The starting design is a 124-residue nanobody (VHH) directed at an EVE domain-containing protein from Lactobacillales. Every structure and every verdict on binding here comes from computation, and none has been measured.

Target sequence: MNYWIIPSNPKFYNTKDAFKDLKVVQWQQGRTKSIEIGDIIFIYEGGENQSIIIKSEVIDKDIERHFIDDEPYYVGQQTFNAPWMTLLLIKKYPDNLITFDSLKAVGVKGNIQSPRRIDQKIITQLNL

Starting nanobody: QVQLVESGGGLVQAGDSLRLACAASGISPDGSIMGWFRQAPGKEREYIARINIRVGVAYYADSVKGRYTISRDNAKNTAYLQMNSLKPEDTANYYCAAFDYRKITAKDELWQYWGQGTQVTVSS

Computed backbone of the complex, before any changes:
Amino acid sequence: MNYWIIPSNPKFYNTKDAFKDLKVVQWQQGRTKSIEIGDIIFIYEGGENQSIIIKSEVIDKDIERHFIDDEPYYVGQQTFNAPWMTLLLIKKYPDNLITFDSLKAVGVKGNIQSPRRIDQKIITQLNL
Amino acid sequence: QVQLVESGGGLVQAGDSLRLACAASGISPDGSIMGWFRQAPGKEREYIARINIRVGVAYYADSVKGRYTISRDNAKNTAYLQMNSLKPEDTANYYCAAFDYRKITAKDELWQYWGQGTQVTVSS
């Protein structure tokens, strides 16, 4: 089991509203092939918030079809690219609790602009 | 049609172990998560654990960590709950639940299917 931070941009997807209404969503996998079923995904909201907002579990991956009705949470027109992974909600975090600065303080380096594996030590230090 | 059948409940003494089973039919093990919940008299239903039947990955509530183990037998489409070092406060009706994450339509309750429950009573 691995831990990941994945960025979400509210200009393209309203992640908070999606997980307010839904327990599962389908997320585009992109080029990241090392995410496995059972891995934990912390979703980091960029833009003004700049904090972790969601803890989720990968319960399925490599899915060709988008079938979960989460399309209303996309902002503007977008291209949807298979494959998909399915994320199950574990926990919601308040804004400004697990911030970019707190992530840097425990050793997360650089900006969060793509999926990043993180160490269990960071999970423990931030009580995630 | 999906059916979940719990078994293995009963009366035991504090410190004993007990193994519950939930046999599923009508749901594919390749797309199912099965879980266990419990409800003590006068209390709200409490989540215990869940397991992805295809891959065997488990998740536990903090309240039962270290004493309970969830497992599965993919060939029998069955989830098991092993309960060790039982205490009188574990007395409850135990429910199996499941959902098919390849057929989920998302806006409603996650747990689509429920068993009838099996009673566990732990005497001091």

Residues are numbered sequentially along each chain, not by an antibody scheme. The nanobody sits against a set of the target's strands and their adjoining loops, mainly through CDR2 and CDR3. In CDR2, R50 and R54 form salt bridges with target E57 and D60, and N52 hydrogen-bonds to the backbone of target I59. Binder V55, V57 and Y59 rest on target I37, G38 and I90, respectively.

In CDR3, Y101 lies against target I59 and D60, R102 pairs with that same aspartate, I104 meets target V24, and L110 covers target K23 and L88. CDR1 adds I33, against target I59. This design is the first template, the best design so far, on which each trial is built and against which it is judged.

## Trial 1: F99M

F99, in the binder's CDR3, only grazes target I59 and L88. F99M exchanges its ring for a flexible nonpolar chain. Predicted binding to the target after this mutation is essentially unchanged, and the template stays.

M99 finds no lasting contact. The nanobody shifts, gaining hydrogen bonds from N52 to target D60 and from R54 to the backbone of target K61, while losing some CDR2 packing. These changes may offset one another, and the ring seems to contribute little in this pose.

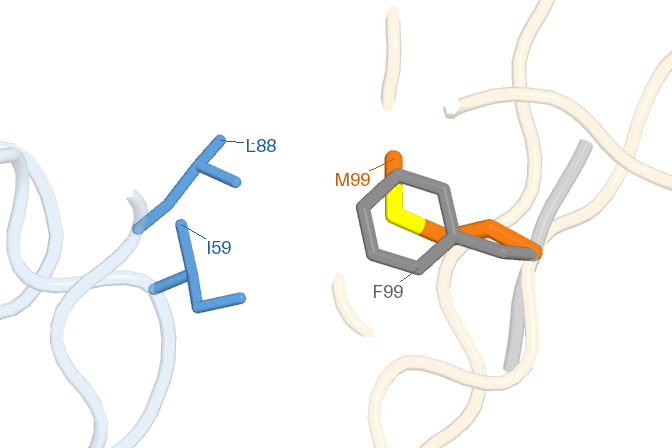
F99M beside target I59 and L88, with the old side chain in gray, the new one in orange and target residues in blue. Only one of the repeated predictions is pictured each time, with dashes for its possible hydrogen bonds; the text counts only contacts that most of the models share.

## Trial 2: K107T

K107, in CDR3, brushes target D21, L22, D69 and Y73. K107T makes it short and uncharged. With this mutation introduced, the predicted affinity for the target rises, and the variant becomes the template.

T107 has no steady contact of its own. The pose moves: binder N52 and R54 gain bonds to target D60 and the K61 backbone, and binder V57 settles on target I37, while binder I33, R50 and V55 give up some packing. Removing a long side chain may let CDR3 seat more comfortably. The new CDR2 bonds are not a sufficient explanation, since F99M produces them without a predicted gain.

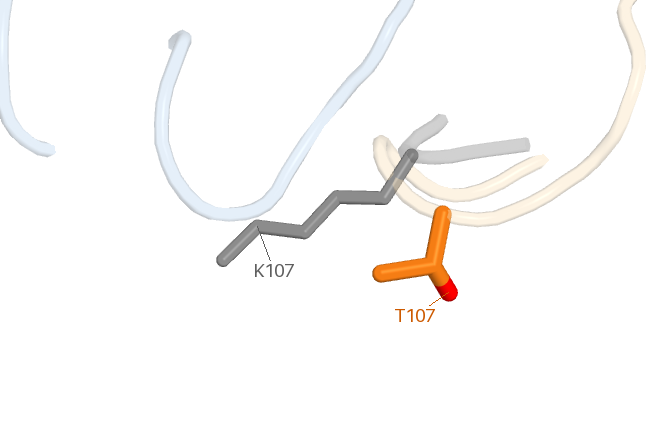
K107T, with the old binder laid onto the new pose and no target residue near enough to be drawn.

## Trial 3: R54G

R54, in CDR2, forms a salt bridge with target D60 and a hydrogen bond to the backbone of target K61. R54G removes the side chain altogether. For this mutation, computed binding is far lower, and the template is kept.

G54 makes no lasting contact, and the damage reaches CDR3, where A106 loses its hold on target D21 and K23. The arginine probably steadies the whole pose by offering both a positive charge and hydrogen-bond donors to this strand. Glycine may also loosen the loop.

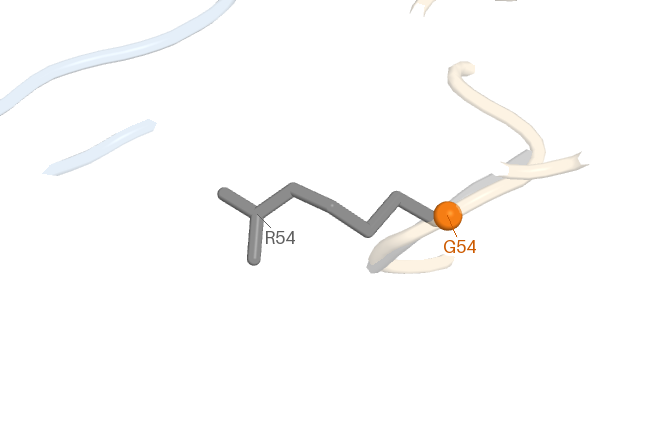
R54G, with the old binder superimposed on the new pose and no target residue within drawing range.

## Trial 4: V57T

The binder's V57, in CDR2, rests on target I37. V57T swaps one methyl group for a hydroxyl. Modelled binding after the mutation appears unchanged, so it is not carried forward.

T57 leans on the same isoleucine, although binder Y101 loses its contact with target F67. Threonine shares valine's branched shape, which suggests that shape matters more here than a wholly nonpolar surface.

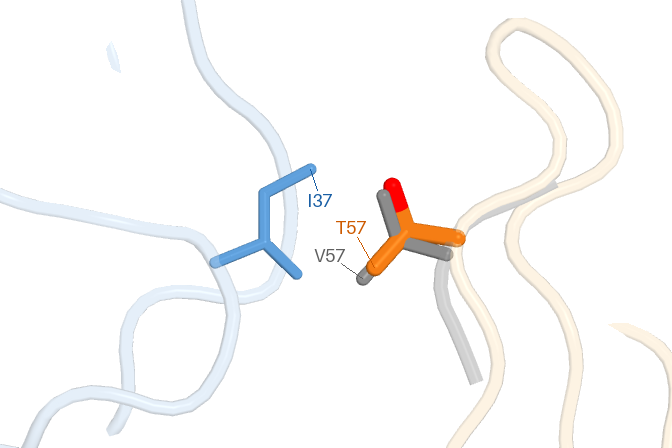
V57T next to target I37.

## Trial 5: I33A+N52D+E109D

Binder I33, in CDR1, now only skims target I59, and E109, in CDR3, only skims target K23. N52, in CDR2, hydrogen-bonds to target D60 and the backbone of target I59. With I33A+N52D+E109D introduced, predicted affinity falls sharply, and the template stands.

The variant cannot be placed reliably on the target, so its contacts are unknown. N52D is a reasonable suspect, because it replaces a hydrogen-bond donor with a negative charge beside target D60. The trial cannot separate that effect from the other two.

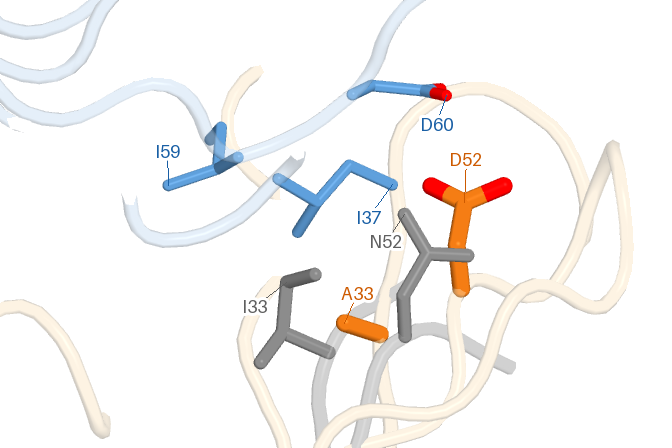
N52D and I33A, shown with target I37, I59 and D60.

## Trial 6: N52W+Y101L+R102H

Besides the hydrogen-bonding N52, this trial alters two CDR3 residues. Y101 now spreads over target V24, I59, D60, F67, I68 and T86 and hydrogen-bonds to D60, while R102 lies against target F67. For N52W+Y101L+R102H, expected binding is much lower, and the mutations are dropped.

No dependable pose emerges. Tryptophan may be too bulky for the polar site of N52, and leucine too small to cover the tyrosine's patch, but the loss cannot be assigned to any one mutation.

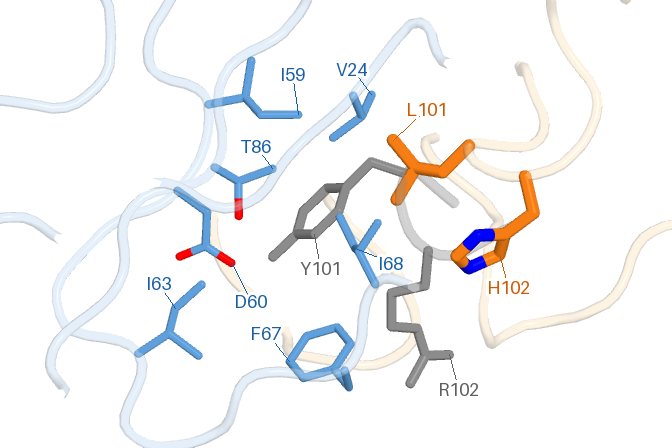
Y101L and R102H among target V24, I59, D60, I63, F67, I68 and T86.

## Trial 7: Y59W+R102T+D108L

The binder's Y59, in CDR2, lies on target G38. In CDR3, R102 touches target F67, and the backbone of D108 hydrogen-bonds to target K23. Predicted binding after Y59W+R102T+D108L is greatly reduced, leaving the template in place.

W59 leaves the glycine and merely grazes target E57. T102 still reaches target F67, while L108 loses the backbone bond and rests on target D21. Binder I33 and F99 gain some packing, but Y101 comes off target V24 and I59, and I104 off target K23. The combination seems to unseat CDR3, trading central contacts for less useful ones.

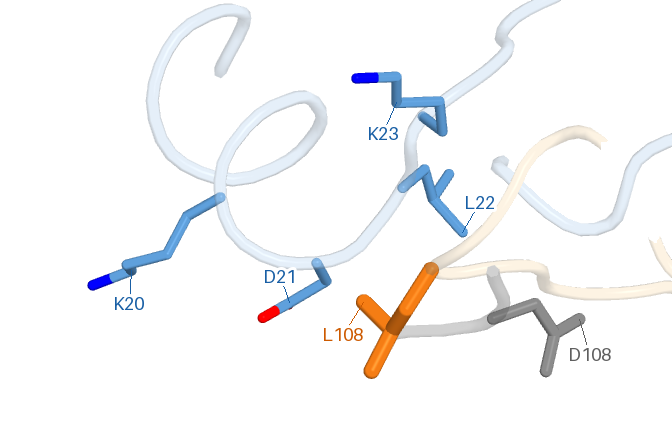
D108L near target K20, D21, L22 and K23, with the old binder laid onto the new pose.

## Trial 8: R102M+A106D+E109D

All three positions lie in CDR3. R102 rests on target F67, and E109 is at the fringe of target K23. A106 nestles against target D21 and L22, and its backbone hydrogen-bonds to the D21 backbone and to K23. With R102M+A106D+E109D introduced, computed affinity drops steeply, and the template is retained.

M102 and D109 keep the contacts of the residues they replace, whereas D106 has no steady partner. This points to A106D without isolating it. A larger side chain probably prevents the close approach that backbone bonds need, and its negative charge would be unwelcome near target D21.

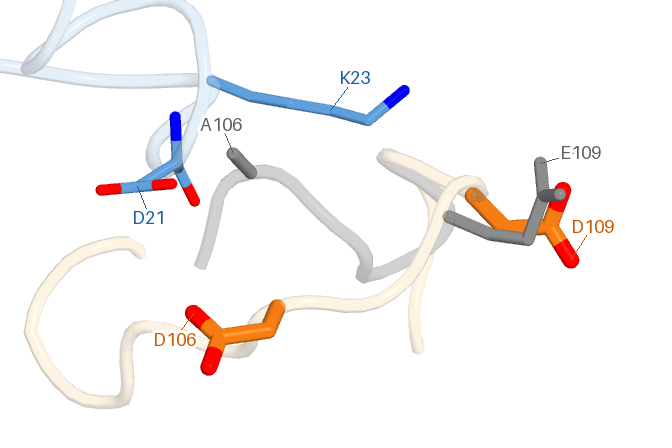
A106D and E109D by target D21 and K23, with the old binder overlaid on the new pose.

## Trial 9: R50S+N52D+R102M

In CDR2, R50 forms the salt bridge with target E57, and N52 bonds to target I59 and D60. R102, in CDR3, touches target F67. For R50S+N52D+R102M, modelled binding is far lower, and the variant is set aside.

The prediction settles on no trustworthy pose. Together the mutations remove two positive charges and add a negative one, plausibly a poor match for a surface bearing E57 and D60.

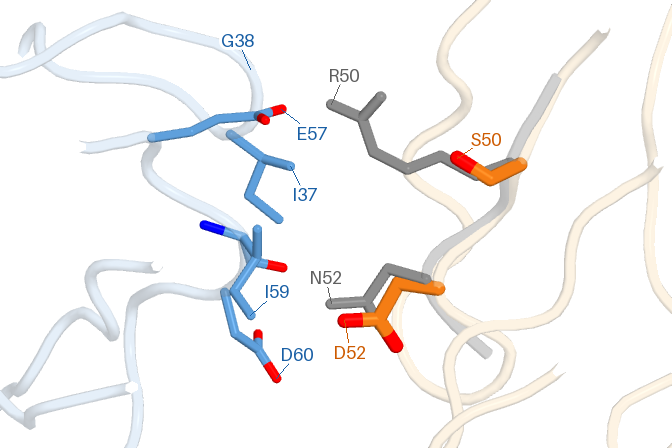
N52D and R50S with target I37, G38, E57, I59 and D60, the variant laid onto the earlier design's pose.

## Trial 10: D108K

D108, in CDR3, bonds through its backbone to target K23. D108K reverses the side chain's charge. Predicted binding after this mutation is about the same, and the template does not change.

K108 loses that bond and lies against target D21. The nanobody slides back toward its starting arrangement: binder I33, R50 and V55 recover their packing, while N52 and R54 lose their bonds to target D60 and the K61 backbone. On this template, the two arrangements seem comparably favorable.

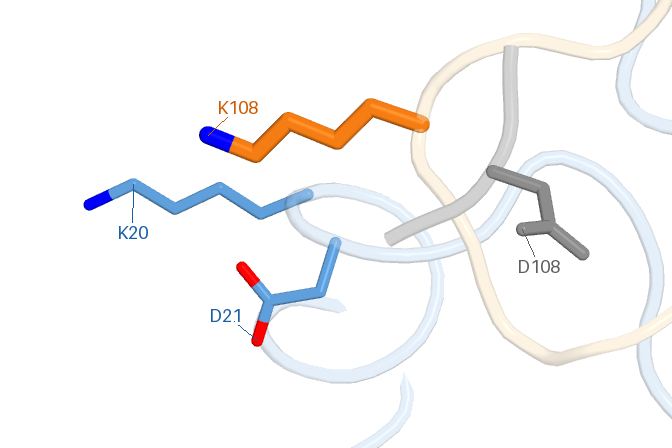
D108K near target K20 and D21, with the old binder laid onto the new pose.

## Trial 11: G31S+Y101W+E109D

G31, in CDR1, has no regular contact with the target. In CDR3, Y101 covers the patch around target V24, I59 and F67 and hydrogen-bonds to target D60, and E109 skims target K23. With G31S+Y101W+E109D introduced, expected affinity rises, and this variant becomes the template.

S31 remains out of contact, and D109 still only brushes the lysine. W101 gives up target D60 but keeps V24, I59, F67, I68 and T86 and extends to Q26 and I63. A broader ring on this largely nonpolar patch is the likeliest source of the gain, though Y101W is not tested alone.

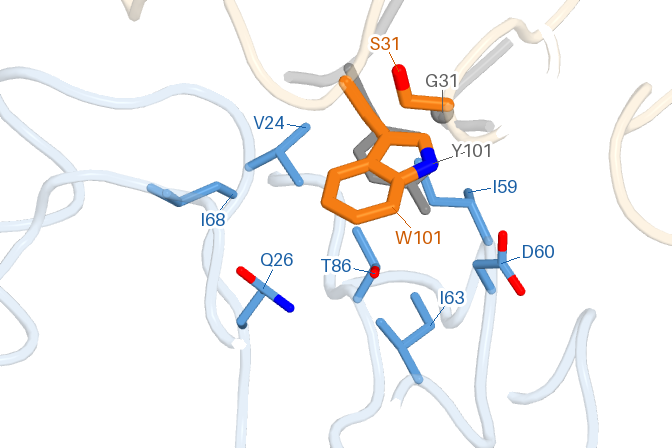
Y101W and G31S, shown with target V24, Q26, I59, D60, I63, I68 and T86.

## Trial 12: P29S+V57T+W101V

P29, in CDR1, makes no steady contact, binder V57 rests on target I37, and W101 spans the broad patch just described. For P29S+V57T+W101V, predicted binding is lower, and the template holds.

S29 stays clear of the target and T57 keeps its contact, but V101 reaches only target V24 and F67. Binder R102 also comes close to the like charge of target R65. Since V57T alone is about neutral on the previous template, lost coverage at position 101 is the most plausible cause.

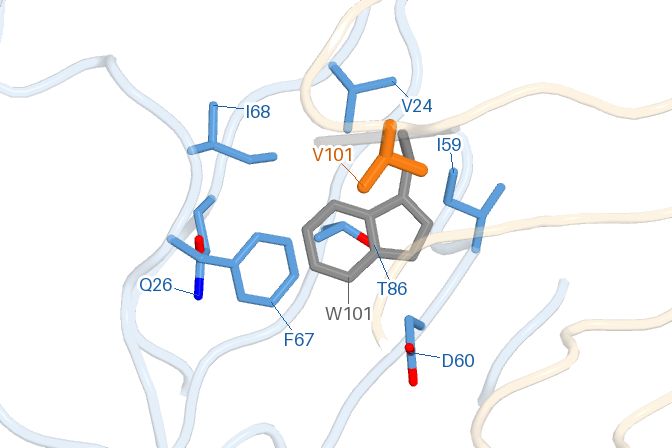
W101V against target V24, Q26, I59, D60, F67, I68 and T86.

## Trial 13: L110F

L110, in CDR3, fits against target K23 and L88. L110F keeps the position nonpolar but makes it larger and stiffer. Computed binding after this mutation is severely reduced, and leucine stays.

The variant yields no reliable pose. As the only mutation, L110F accounts for the loss, probably because the space suits a compact, branched chain and cannot take a flat ring.

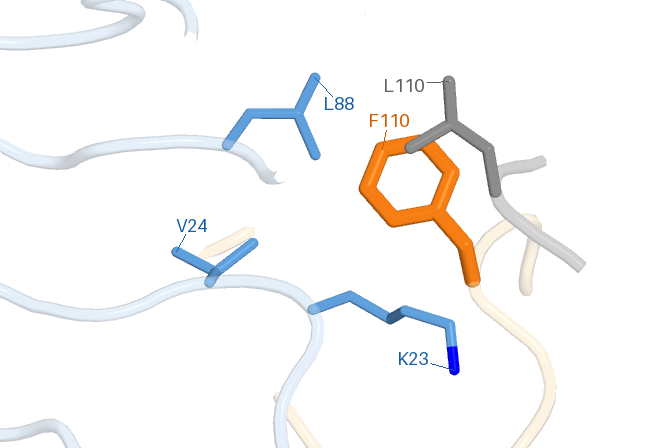
L110F beside target K23, V24 and L88.

## Trial 14: R54E+T105P+A106T

R54, in CDR2, engages target D60 and the K61 backbone. In CDR3, T105 grazes target D21 and K23, and A106 sits tightly against target D21, L22 and K23. With R54E+T105P+A106T introduced, modelled affinity falls a long way, and none of the three is kept.

E54 and P105 have no lasting contacts, and T106 just reaches target L22. The pose shifts, restoring some of the starting packing but separating binder N52 from target D60, F99 from target I59 and W101 from target Q26. Glutamate would be expected to repel D60, and threonine may crowd the alanine's site. Both readings agree with earlier trials, but their shares are unknown.

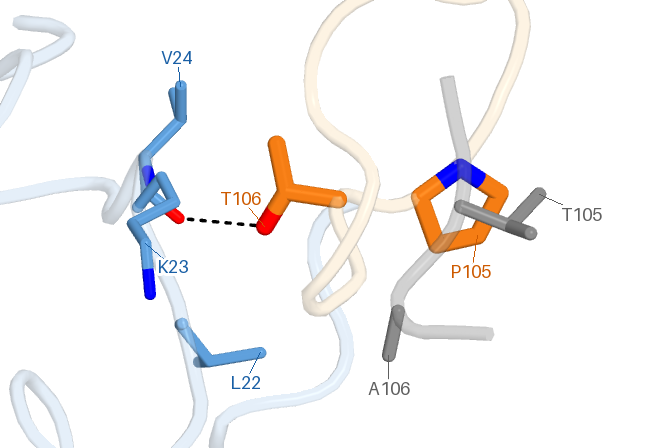
A106T and T105P near target L22, K23 and V24, with the old binder superimposed on the new pose.

## Trial 15: D108K

D108K returns, now on the template carrying G31S+Y101W+E109D, where the backbone of D108 still bonds to target K23. For this mutation, predicted binding is far lower, and the template is unchanged.

K108 again moves onto target D21, and binder N52 and R54 again lose their bonds to target D60 and the K61 backbone. This time the earlier packing is not recovered, and W101 slips off target V24 and onto D60. The tryptophan may depend on a more exact pose than tyrosine does. A mutation's predicted effect on one template need not carry over to another.

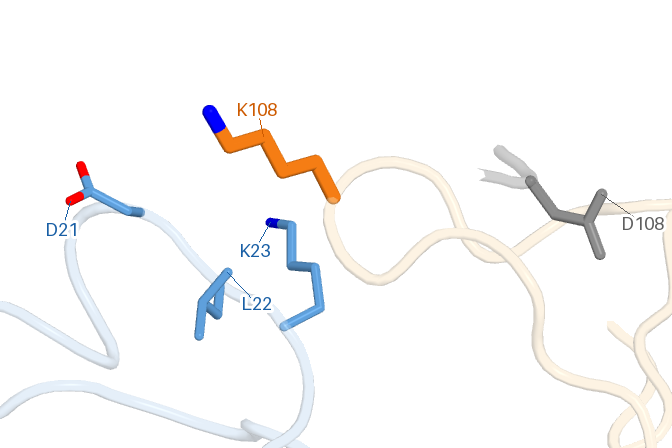
D108K near target D21, L22 and K23, with the old binder overlaid on the new pose.

## The final design

The best design is that of trial 11, which differs from the start by G31S+Y101W+K107T+E109D. It is predicted to bind far better than the starting nanobody, and its interface is modelled with confidence.

Final nanobody: QVQLVESGGGLVQAGDSLRLACAASGISPDSSIMGWFRQAPGKEREYIARINIRVGVAYYADSVKGRYTISRDNAKNTAYLQMNSLKPEDTANYYCAAFDWRKITATDDLWQYWGQGTQVTVSS

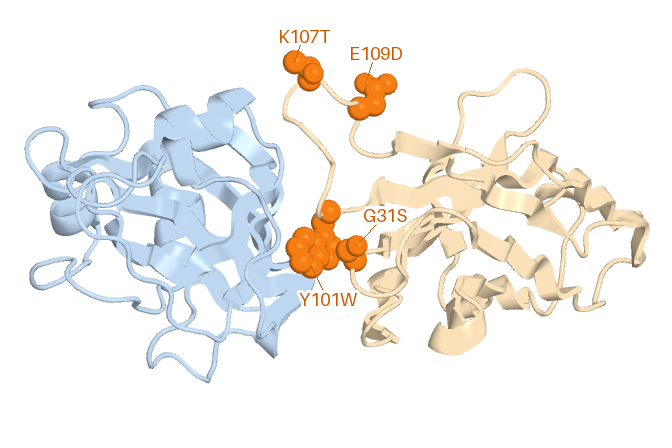
The whole final complex, with the target in pale blue, the binder in pale orange and the side chains that differ from the start as orange spheres.

## What the target wants

Along the target's acidic stretch, the predictions favor positive charges and hydrogen-bond donors in CDR2: R50 for target E57, N52 for target D60 and the I59 backbone, and R54 for target D60 and the K61 backbone. The evidence is most direct for R54. Beside these, valine or threonine at binder position 57 serves for target I37, and binder Y59 lies over target I37 and G38.

In CDR3, they favor a large aromatic residue at 101, with tryptophan the best of those tried, to cover the patch around target V24, I59, I63, F67 and I68. Binder F99, R102 and I104 pack around it. A small alanine at 106 and aspartate at 108 go with backbone bonds to the target's D21–K23 segment, threonine is preferred to lysine at 107, and leucine suits 110.

The models argue against removing R54, enlarging L110 to phenylalanine, or placing lysine at 108 on the final template. Less directly, because these changes come only in combinations, they also disfavor acidic residues facing target D60 or D21, a small side chain at 101, and added bulk at 52 or 106.